# Side-chain replacements in a minibinder against a Sphingomonas adhaesiva response regulator

The target was a response regulator from Sphingomonas adhaesiva, and the sequence used may represent a single domain. The starting design was a 77-residue minibinder.

Target sequence: MSPFSDALLLIVEDQPLHAKLFAEIARANGIRAVTTGKGREAMNLLATLQPVLVLIDIYLPDADGREIIALMRTDDRTRQIPVVAISALPDHQTVTTTLRAGADSFLAKPVSLRALSDELRRHVPTARPSA

Starting binder sequence: MSLEDLMDLLEQLKDGFGEDYREAAELLIKVIESGSPDPEEVKKEVEEILKNKDPNVRSFMSDFADEIIEIFKKQNQ

Co-folded model of the target and the binder:
């Protein structure tokens, strides 16, 4: 039995420890992950990969994650991809503007491992070791 | 990242990611709780615990240790 599905998670997170943590949570749920720390590279990856879910930090060194989400929603190739936004600044205005940009959900840092696992299973086809 | 944030993540790793993560997470929790870690002793203990672990586990947990050491280093300047 394979613990991994063909499903791909794209992680856009510039802090290396957080990127590694999110990738390890995906692996624990049987999901392949690709990480990038920059918004421009994320857009390139979205053009060449077909992720089934995007985790994106709102604040990136070269971009605002909300702008990336908005661009995804205007492009036929990416408008359907679920997006979970992640931020250390979970004030009401940030959450509101992020959801208005098109995010499907919002997680505050430090990220609950259970909450992230639940979001992965909610948006990704069953990735289990059997059947 | 604050020490409180790191502690929360370490507690989740202790209980949710298997034995290889648990032992290192328990050590690092104790390091934070000590309040005055000796960087050289922390590095030695982490290296010993992770010595025969999966390379991904070693790299991941070593980064945690480095972050903790950095935070205490800044507090003691």
């Amino acid at each position: 039995m394979s613990p991994f599905s063909d499903a791909l998670l794209l992680i856009v997170e510039d802090q290396p420890l957080h990127a590694k943590l999110f990738a390890e949570i995906a692996r624990a749920n049987g999901i392949r992950a690709v990480t990038t720390g920059k918004g421009r590279e994320a857009m390139n990856l979205l053009a060449t990969l077909q992720p089934v879910l995007v985790l994106i930090d709102i604040y990136l060194p070269d971009a605002d994650g909300r702008e990336i989400i908005a661009l995804m929603r205007t492009d036929d190739r990416t408008r359907q991809i679920p997006v979970v936004a992640i931020s250390a600044l979970p004030d009401h205005q940030t959450v509101t503007t992020t959801l208005r940009a098109g995010a499907d959900s919002f997680l505050a840092k430090p990220v609950s491992l259970r909450a992230l696992s639940d979001e992965l299973r909610r948006h990704v086809p069953t990735a289990r070791p059997s059947a | 990242m604050s020490l409180e944030d790191l502690m929360d993540l370490l507690e989740q790793l202790k209980d949710g990611f298997g034995e290889d993560y648990r032992e290192a997470a328990e050590l690092l929790i104790k390091v934070i709780e000590s309040g005055s870690p000796d960087p050289e002793e922390v590095k030695k203990e982490v290296e010993e615990i992770l010595k025969n672990k999966d390379p991904n586990v070693r790299s991941f947990m070593s980064d945690f240790a480095d972050e903790i050491i950095e935070i205490f280093k800044k507090q003691n300047q």

The site combined two parts of the target. A helical stretch presented the hydrophobic Leu17, Leu21 and Ile25 alongside His18 and the charged Lys20 and Glu24. Nearby, a loop containing Pro110, Val111 and Ser112 led into a helix at Leu113.

All structures and binding outcomes came from computation, and none was measured. Each variant was made from the best design at that point, called the incumbent, and compared with it. Every replacement was in the binder.

## F64Y

Phe64, in the binder's fourth helix, lay against target Leu17. F64Y gave a worse predicted binder, and the starting design was kept. The variant could not be placed reliably on the target. Tyrosine adds a hydroxyl to the ring, and that extra length and polarity may have been hard to accommodate beside a leucine.

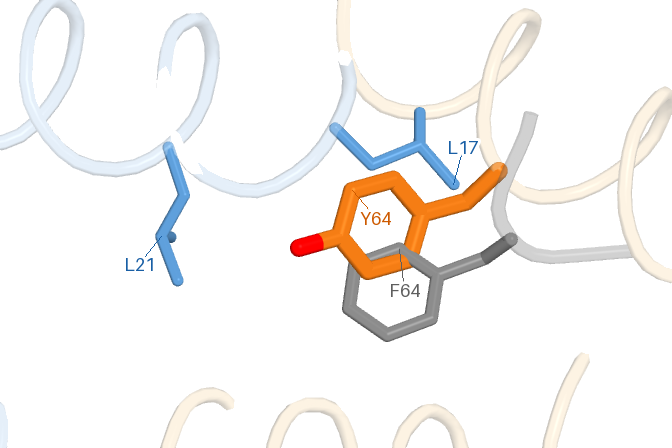
F64Y with target Leu17 and Leu21, showing the old side chain in gray, the new one in orange and target residues in blue. Dashes in these pictures mark polar contacts in a single prediction; a bond that most other predictions lack is treated as absent in the text.

## Q12L

Gln12, in the binder's first helix, rested on target Ser112 and Leu113 and formed a hydrogen bond to the Leu113 backbone. Against the target, the Q12L variant was predicted to perform worse than the incumbent and was dropped. Its binding position was uncertain. A leucine side chain cannot form hydrogen bonds, so it probably left a backbone polar group on the target without a partner.

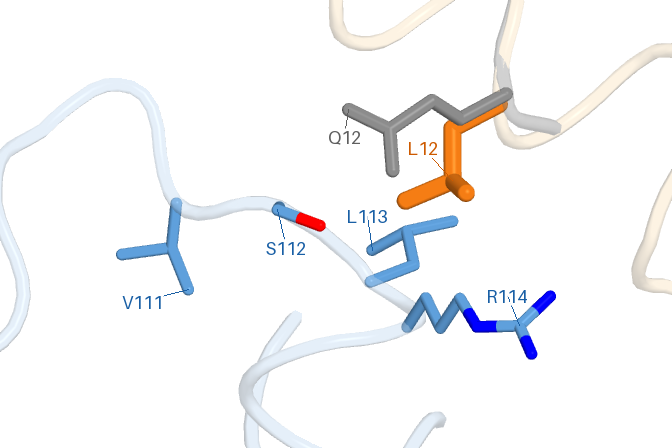
Q12L, laid onto the earlier design's pose, with target Val111, Ser112, Leu113 and Arg114.

## Q12M

Methionine was then substituted for the same Gln12, which bonded to the backbone of target Leu113. The predicted effect of Q12M on binding was a reduction, so the incumbent stayed. Again, no dependable bound arrangement emerged. Methionine approximates glutamine's length and flexibility but lacks its amide, which suggested that shape alone was insufficient here.

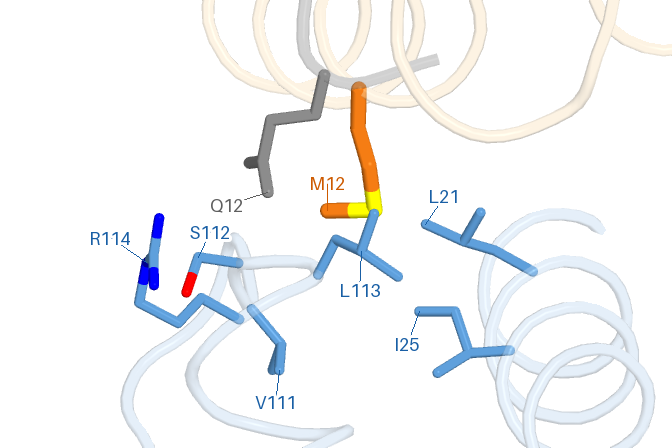
Q12M with target Leu21, Ile25 and the stretch from Val111 to Arg114.

## L9M

Leu9, in the binder's first helix, contacted target Leu21. L9M yielded a better predicted binder and became the incumbent. Met9 kept the Leu21 contact and also reached target Leu17 and His18, while binder Leu13 now settled against Leu21. The longer, unbranched side chain probably spread more easily across this largely hydrophobic face of the target helix.

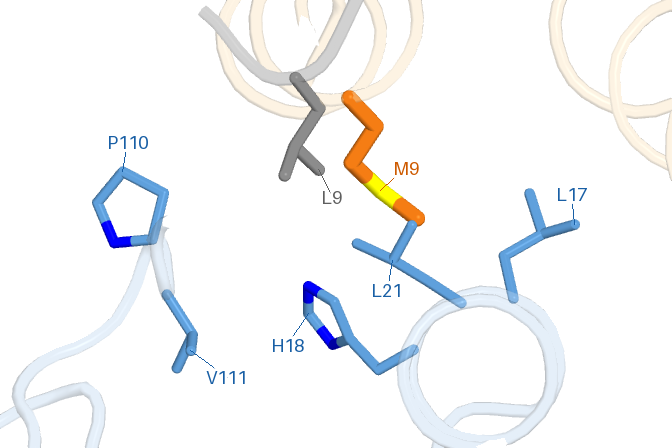
L9M with target Leu17, His18, Leu21, Pro110 and Val111.

## Q12H

In the new incumbent, binder Gln12 formed hydrogen bonds to the backbone of both target Val111 and Leu113 and lay against Ser112. The Q12H variant performed far worse than the incumbent in the prediction and was discarded. It had no well-defined position on the target. Histidine can form hydrogen bonds, but its rigid ring probably could not present them where the glutamine amide had.

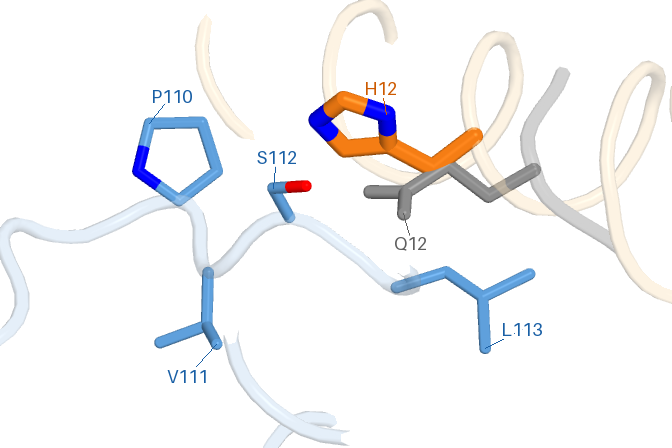
Q12H with target Pro110, Val111, Ser112 and Leu113.

## Q12N

Q12N shortened binder Gln12 by one methylene, retaining the amide that had bonded to the backbone of target Val111 and Leu113. Judged against the incumbent, the computed effect on binding was a large reduction, and Gln12 was retained. The model could not settle on a complex. Taken together, the replacements at this position implied a need for both the amide and enough length to deliver it.

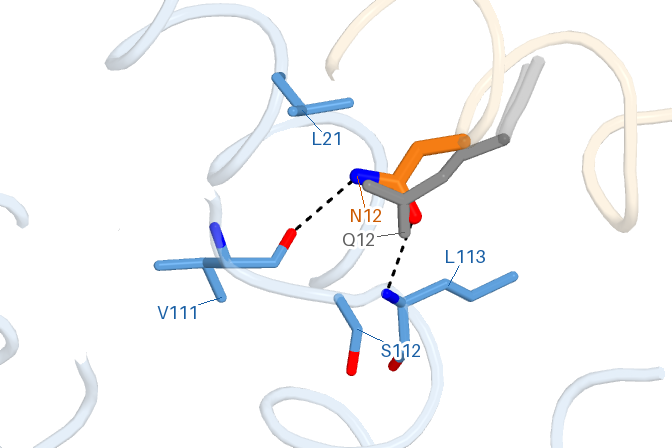
Q12N with target Leu21, Val111, Ser112 and Leu113.

## M9I

Binder Met9 spanned target Leu17, His18 and Leu21. M9I produced a far worse predicted binder and was not kept. No trustworthy pose was obtained. Isoleucine is hydrophobic, like the leucine and methionine tolerated here, but it branches next to the backbone. That shape may have crowded the helix or limited its reach toward the target.

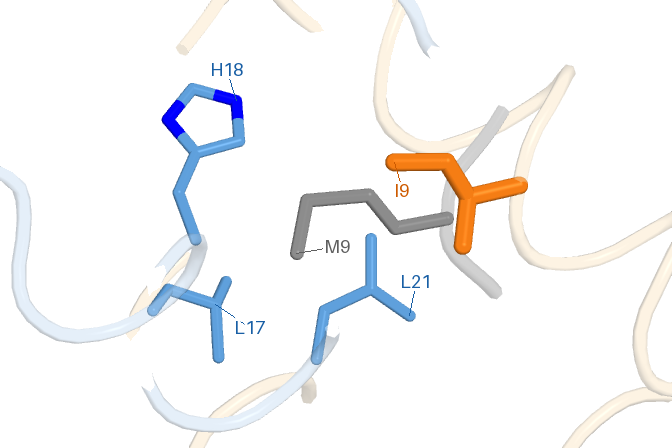
M9I with target Leu17, His18 and Leu21.

## L13F

Leu13, in the binder's first helix, sat against target Leu21. The L13F variant was predicted to perform far worse than the incumbent, which was retained. Its placement on the target was unreliable. Binder Met9 also contacted Leu21, and there may have been too little room around that residue for a bulky, rigid ring.

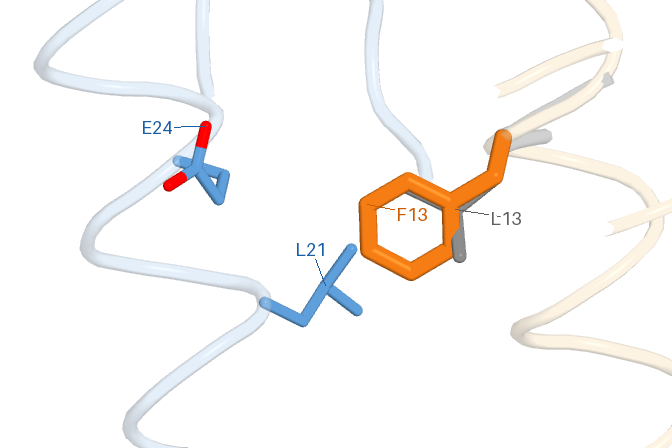
L13F with target Leu21 and Glu24.

## S59D

Ser59, in the binder's fourth helix, formed a hydrogen bond with target Lys20. The predicted effect of S59D on binding was an improvement, and the variant became the incumbent. Asp59 only grazed Lys20, so direct contacts did not explain the gain. A negative charge near the lysine may have been favorable even without a salt bridge.

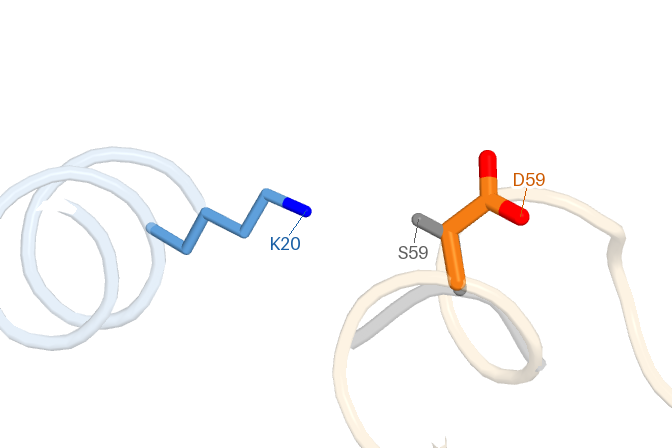
S59D with target Lys20.

## G16A

Gly16, in the binder loop after the first helix, made marginal contact with target Leu113. G16A gave a far worse predicted binder and was rejected. Ala16 had no consistent contact with the target, and binder Leu13 lost its packing against target Leu21. Glycine permits backbone angles that alanine disfavors, so the replacement may have distorted the loop and displaced neighboring residues.

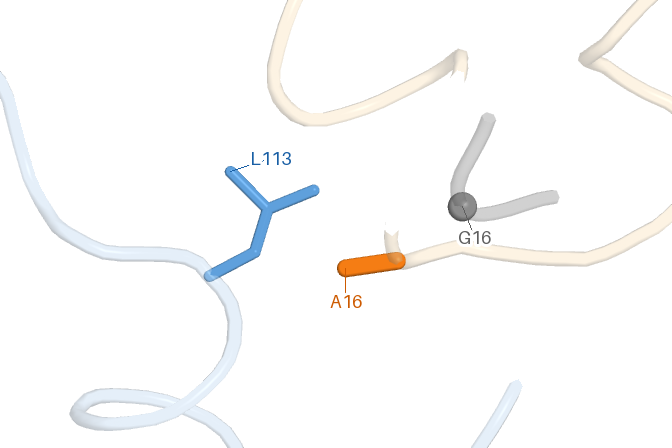
G16A with target Leu113.

## F17L

Phe17, in the same binder loop, covered target Leu21, Glu24, Ile25, Ala28 and Leu113. Against the target, the F17L variant was predicted to perform on par with the incumbent, which stayed in place. The new leucine retained only the contact with Leu113. The contacts did not explain why so much packing was dispensable, although a hydrophobic side chain reaching Leu113 may have been sufficient.

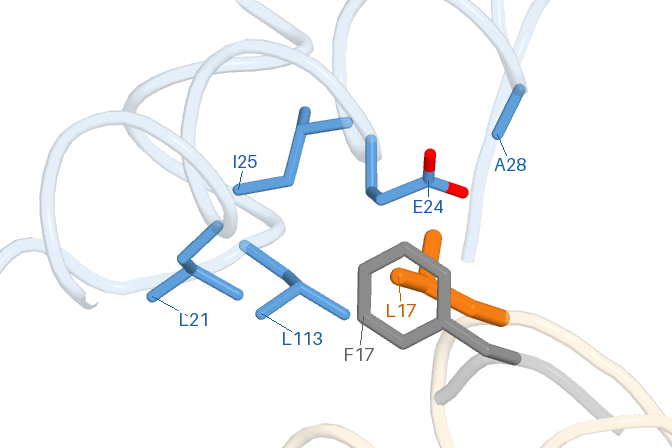
F17L with target Leu21, Glu24, Ile25, Ala28 and Leu113.

## L6M

Leu6, in the binder's first helix, only brushed target Leu17. The computed effect of L6M on binding was about neutral, and the replacement was not carried forward. Met6 remained just as peripheral, and binder Asp8 lost its contact with target Pro110. Position 6 appeared to lie too far toward the edge of the interface for this exchange to matter.

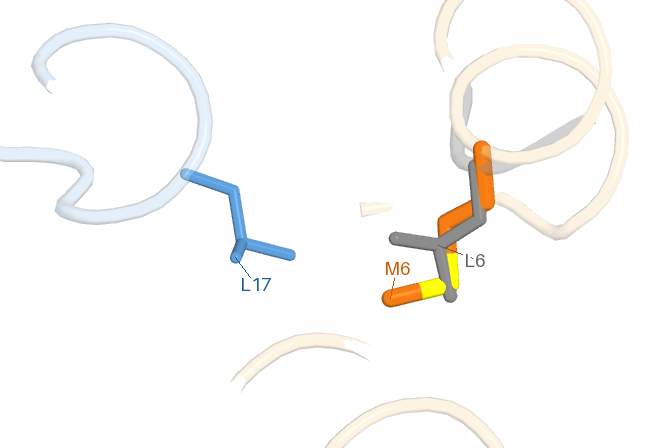
L6M with target Leu17.

## E67L

Glu67, in the binder's fourth helix, packed against target Leu17. E67L made a far worse predicted binder, leaving the incumbent unchanged. No reliable complex was modelled. The original contact did not account for this, since leucine would ordinarily suit a leucine partner. Glutamate may have served by laying its methylenes against Leu17 while keeping its charged end in solvent.

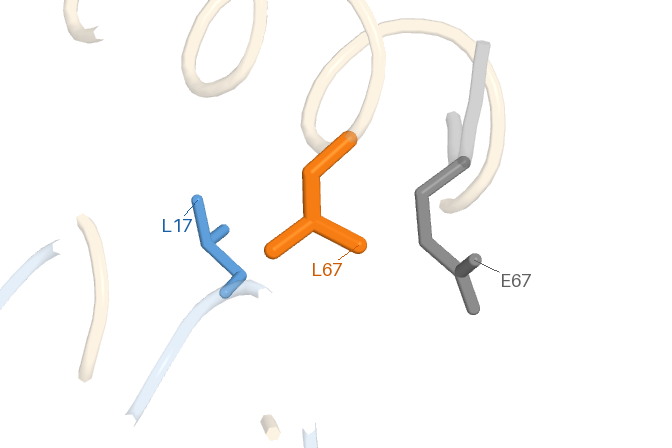
E67L with target Leu17.

## F17V

Valine was substituted for binder Phe17, whose ring lay across target Leu21, Glu24, Ile25, Ala28 and Leu113. The F17V variant was predicted to perform far worse than the incumbent and was set aside.

Val17 touched only Glu24. Binder Met1 also lost contact with target His18, and hydrogen bonds were lost from binder Gln12 to the target Val111 backbone and from binder Tyr21 to target Glu24. Unlike phenylalanine and leucine, valine did not reach Leu113, and the loss of that anchor may have loosened the wider interface.

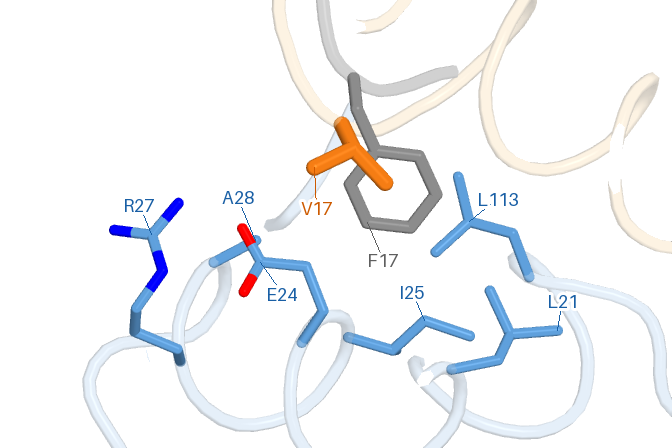
F17V with target Leu21, Glu24, Ile25, Arg27, Ala28 and Leu113.

## F64M

Binder Phe64 still rested on target Leu17. Judged against the incumbent, the predicted effect of F64M on binding was an improvement, and it was carried forward. Met64 contacted the same leucine, so the gain came with no new partner. Considered alongside F64Y, this suggested that a flexible, nonpolar side chain fitted the space better than either aromatic ring.

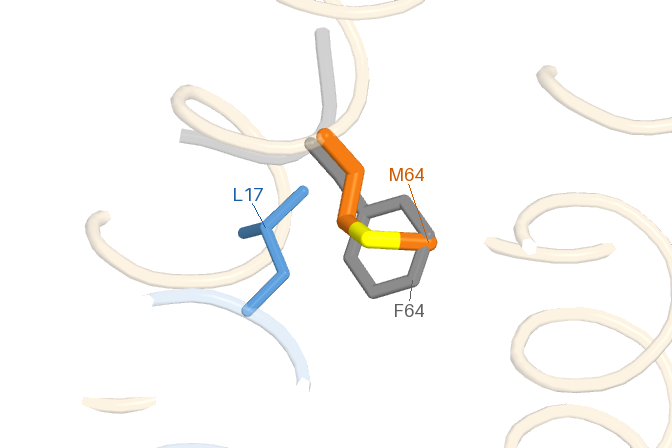
F64M with target Leu17.

## S2T and N56R

Two replacements were made together. Ser2, in the binder's N-terminal loop, had no persistent target contact, and Asn56, in its fourth helix, lightly touched target Glu24. S2T with N56R gave a better predicted binder, which became the incumbent.

Thr2 likewise made no lasting contact. Arg56 packed against target Glu24 and Arg27 and formed a salt bridge with Glu24, although this brought it close to the like charge of Arg27. The salt bridge was a plausible source of the gain, but neither replacement was tested alone, so neither could be credited.

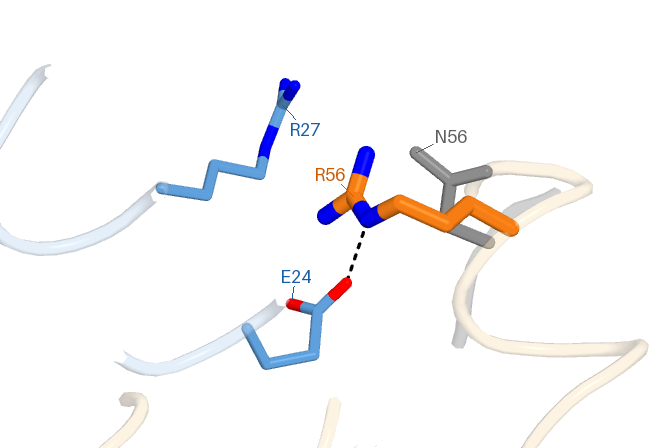
N56R with target Glu24 and Arg27.

## The final design

The best design overall carried S2T, L9M, N56R, S59D and F64M. It was predicted to bind far better than the starting design, and its interface was modelled with confidence.

Final binder sequence: MTLEDLMDMLEQLKDGFGEDYREAAELLIKVIESGSPDPEEVKKEVEEILKNKDPRVRDFMSDMADEIIEIFKKQNQ

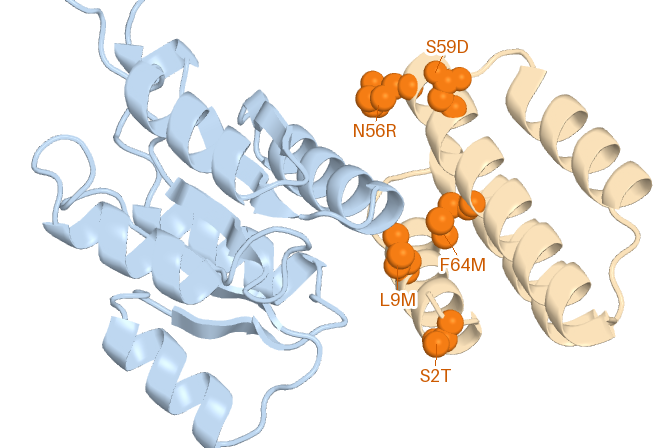
The final complex, with the target in pale blue, the binder in pale orange and side chains that differ from the start as orange spheres.

## What the predictions favored against this target

The predictions favored closely fitted hydrophobic packing around target Leu17 and Leu21. Flexible methionines were preferred at binder positions 9 and 64, alongside Leu13 and the unvaried Met1 and Phe60. Isoleucine at 9, phenylalanine at 13 and tyrosine at 64 were disfavored, as was exchanging Glu67 for leucine.

Around target Leu113, they favored glutamine at binder position 12, where its amide could reach the target backbone; hydrophobic, shorter and ring-shaped substitutes all lowered predicted binding. The adjoining binder loop did best with glycine at 16 and a hydrophobic residue long enough to reach Leu113 at 17, where phenylalanine or leucine served and valine did not.

At the charged edge of the site, the predictions were consistent with a preference for complementary partners. Binder Asp59 lay near target Lys20, which formed a salt bridge with binder Asp63. Target Glu24 was met by a hydrogen bond from binder Tyr21 and a salt bridge from binder Arg56, whose benefit was seen only together with Thr2.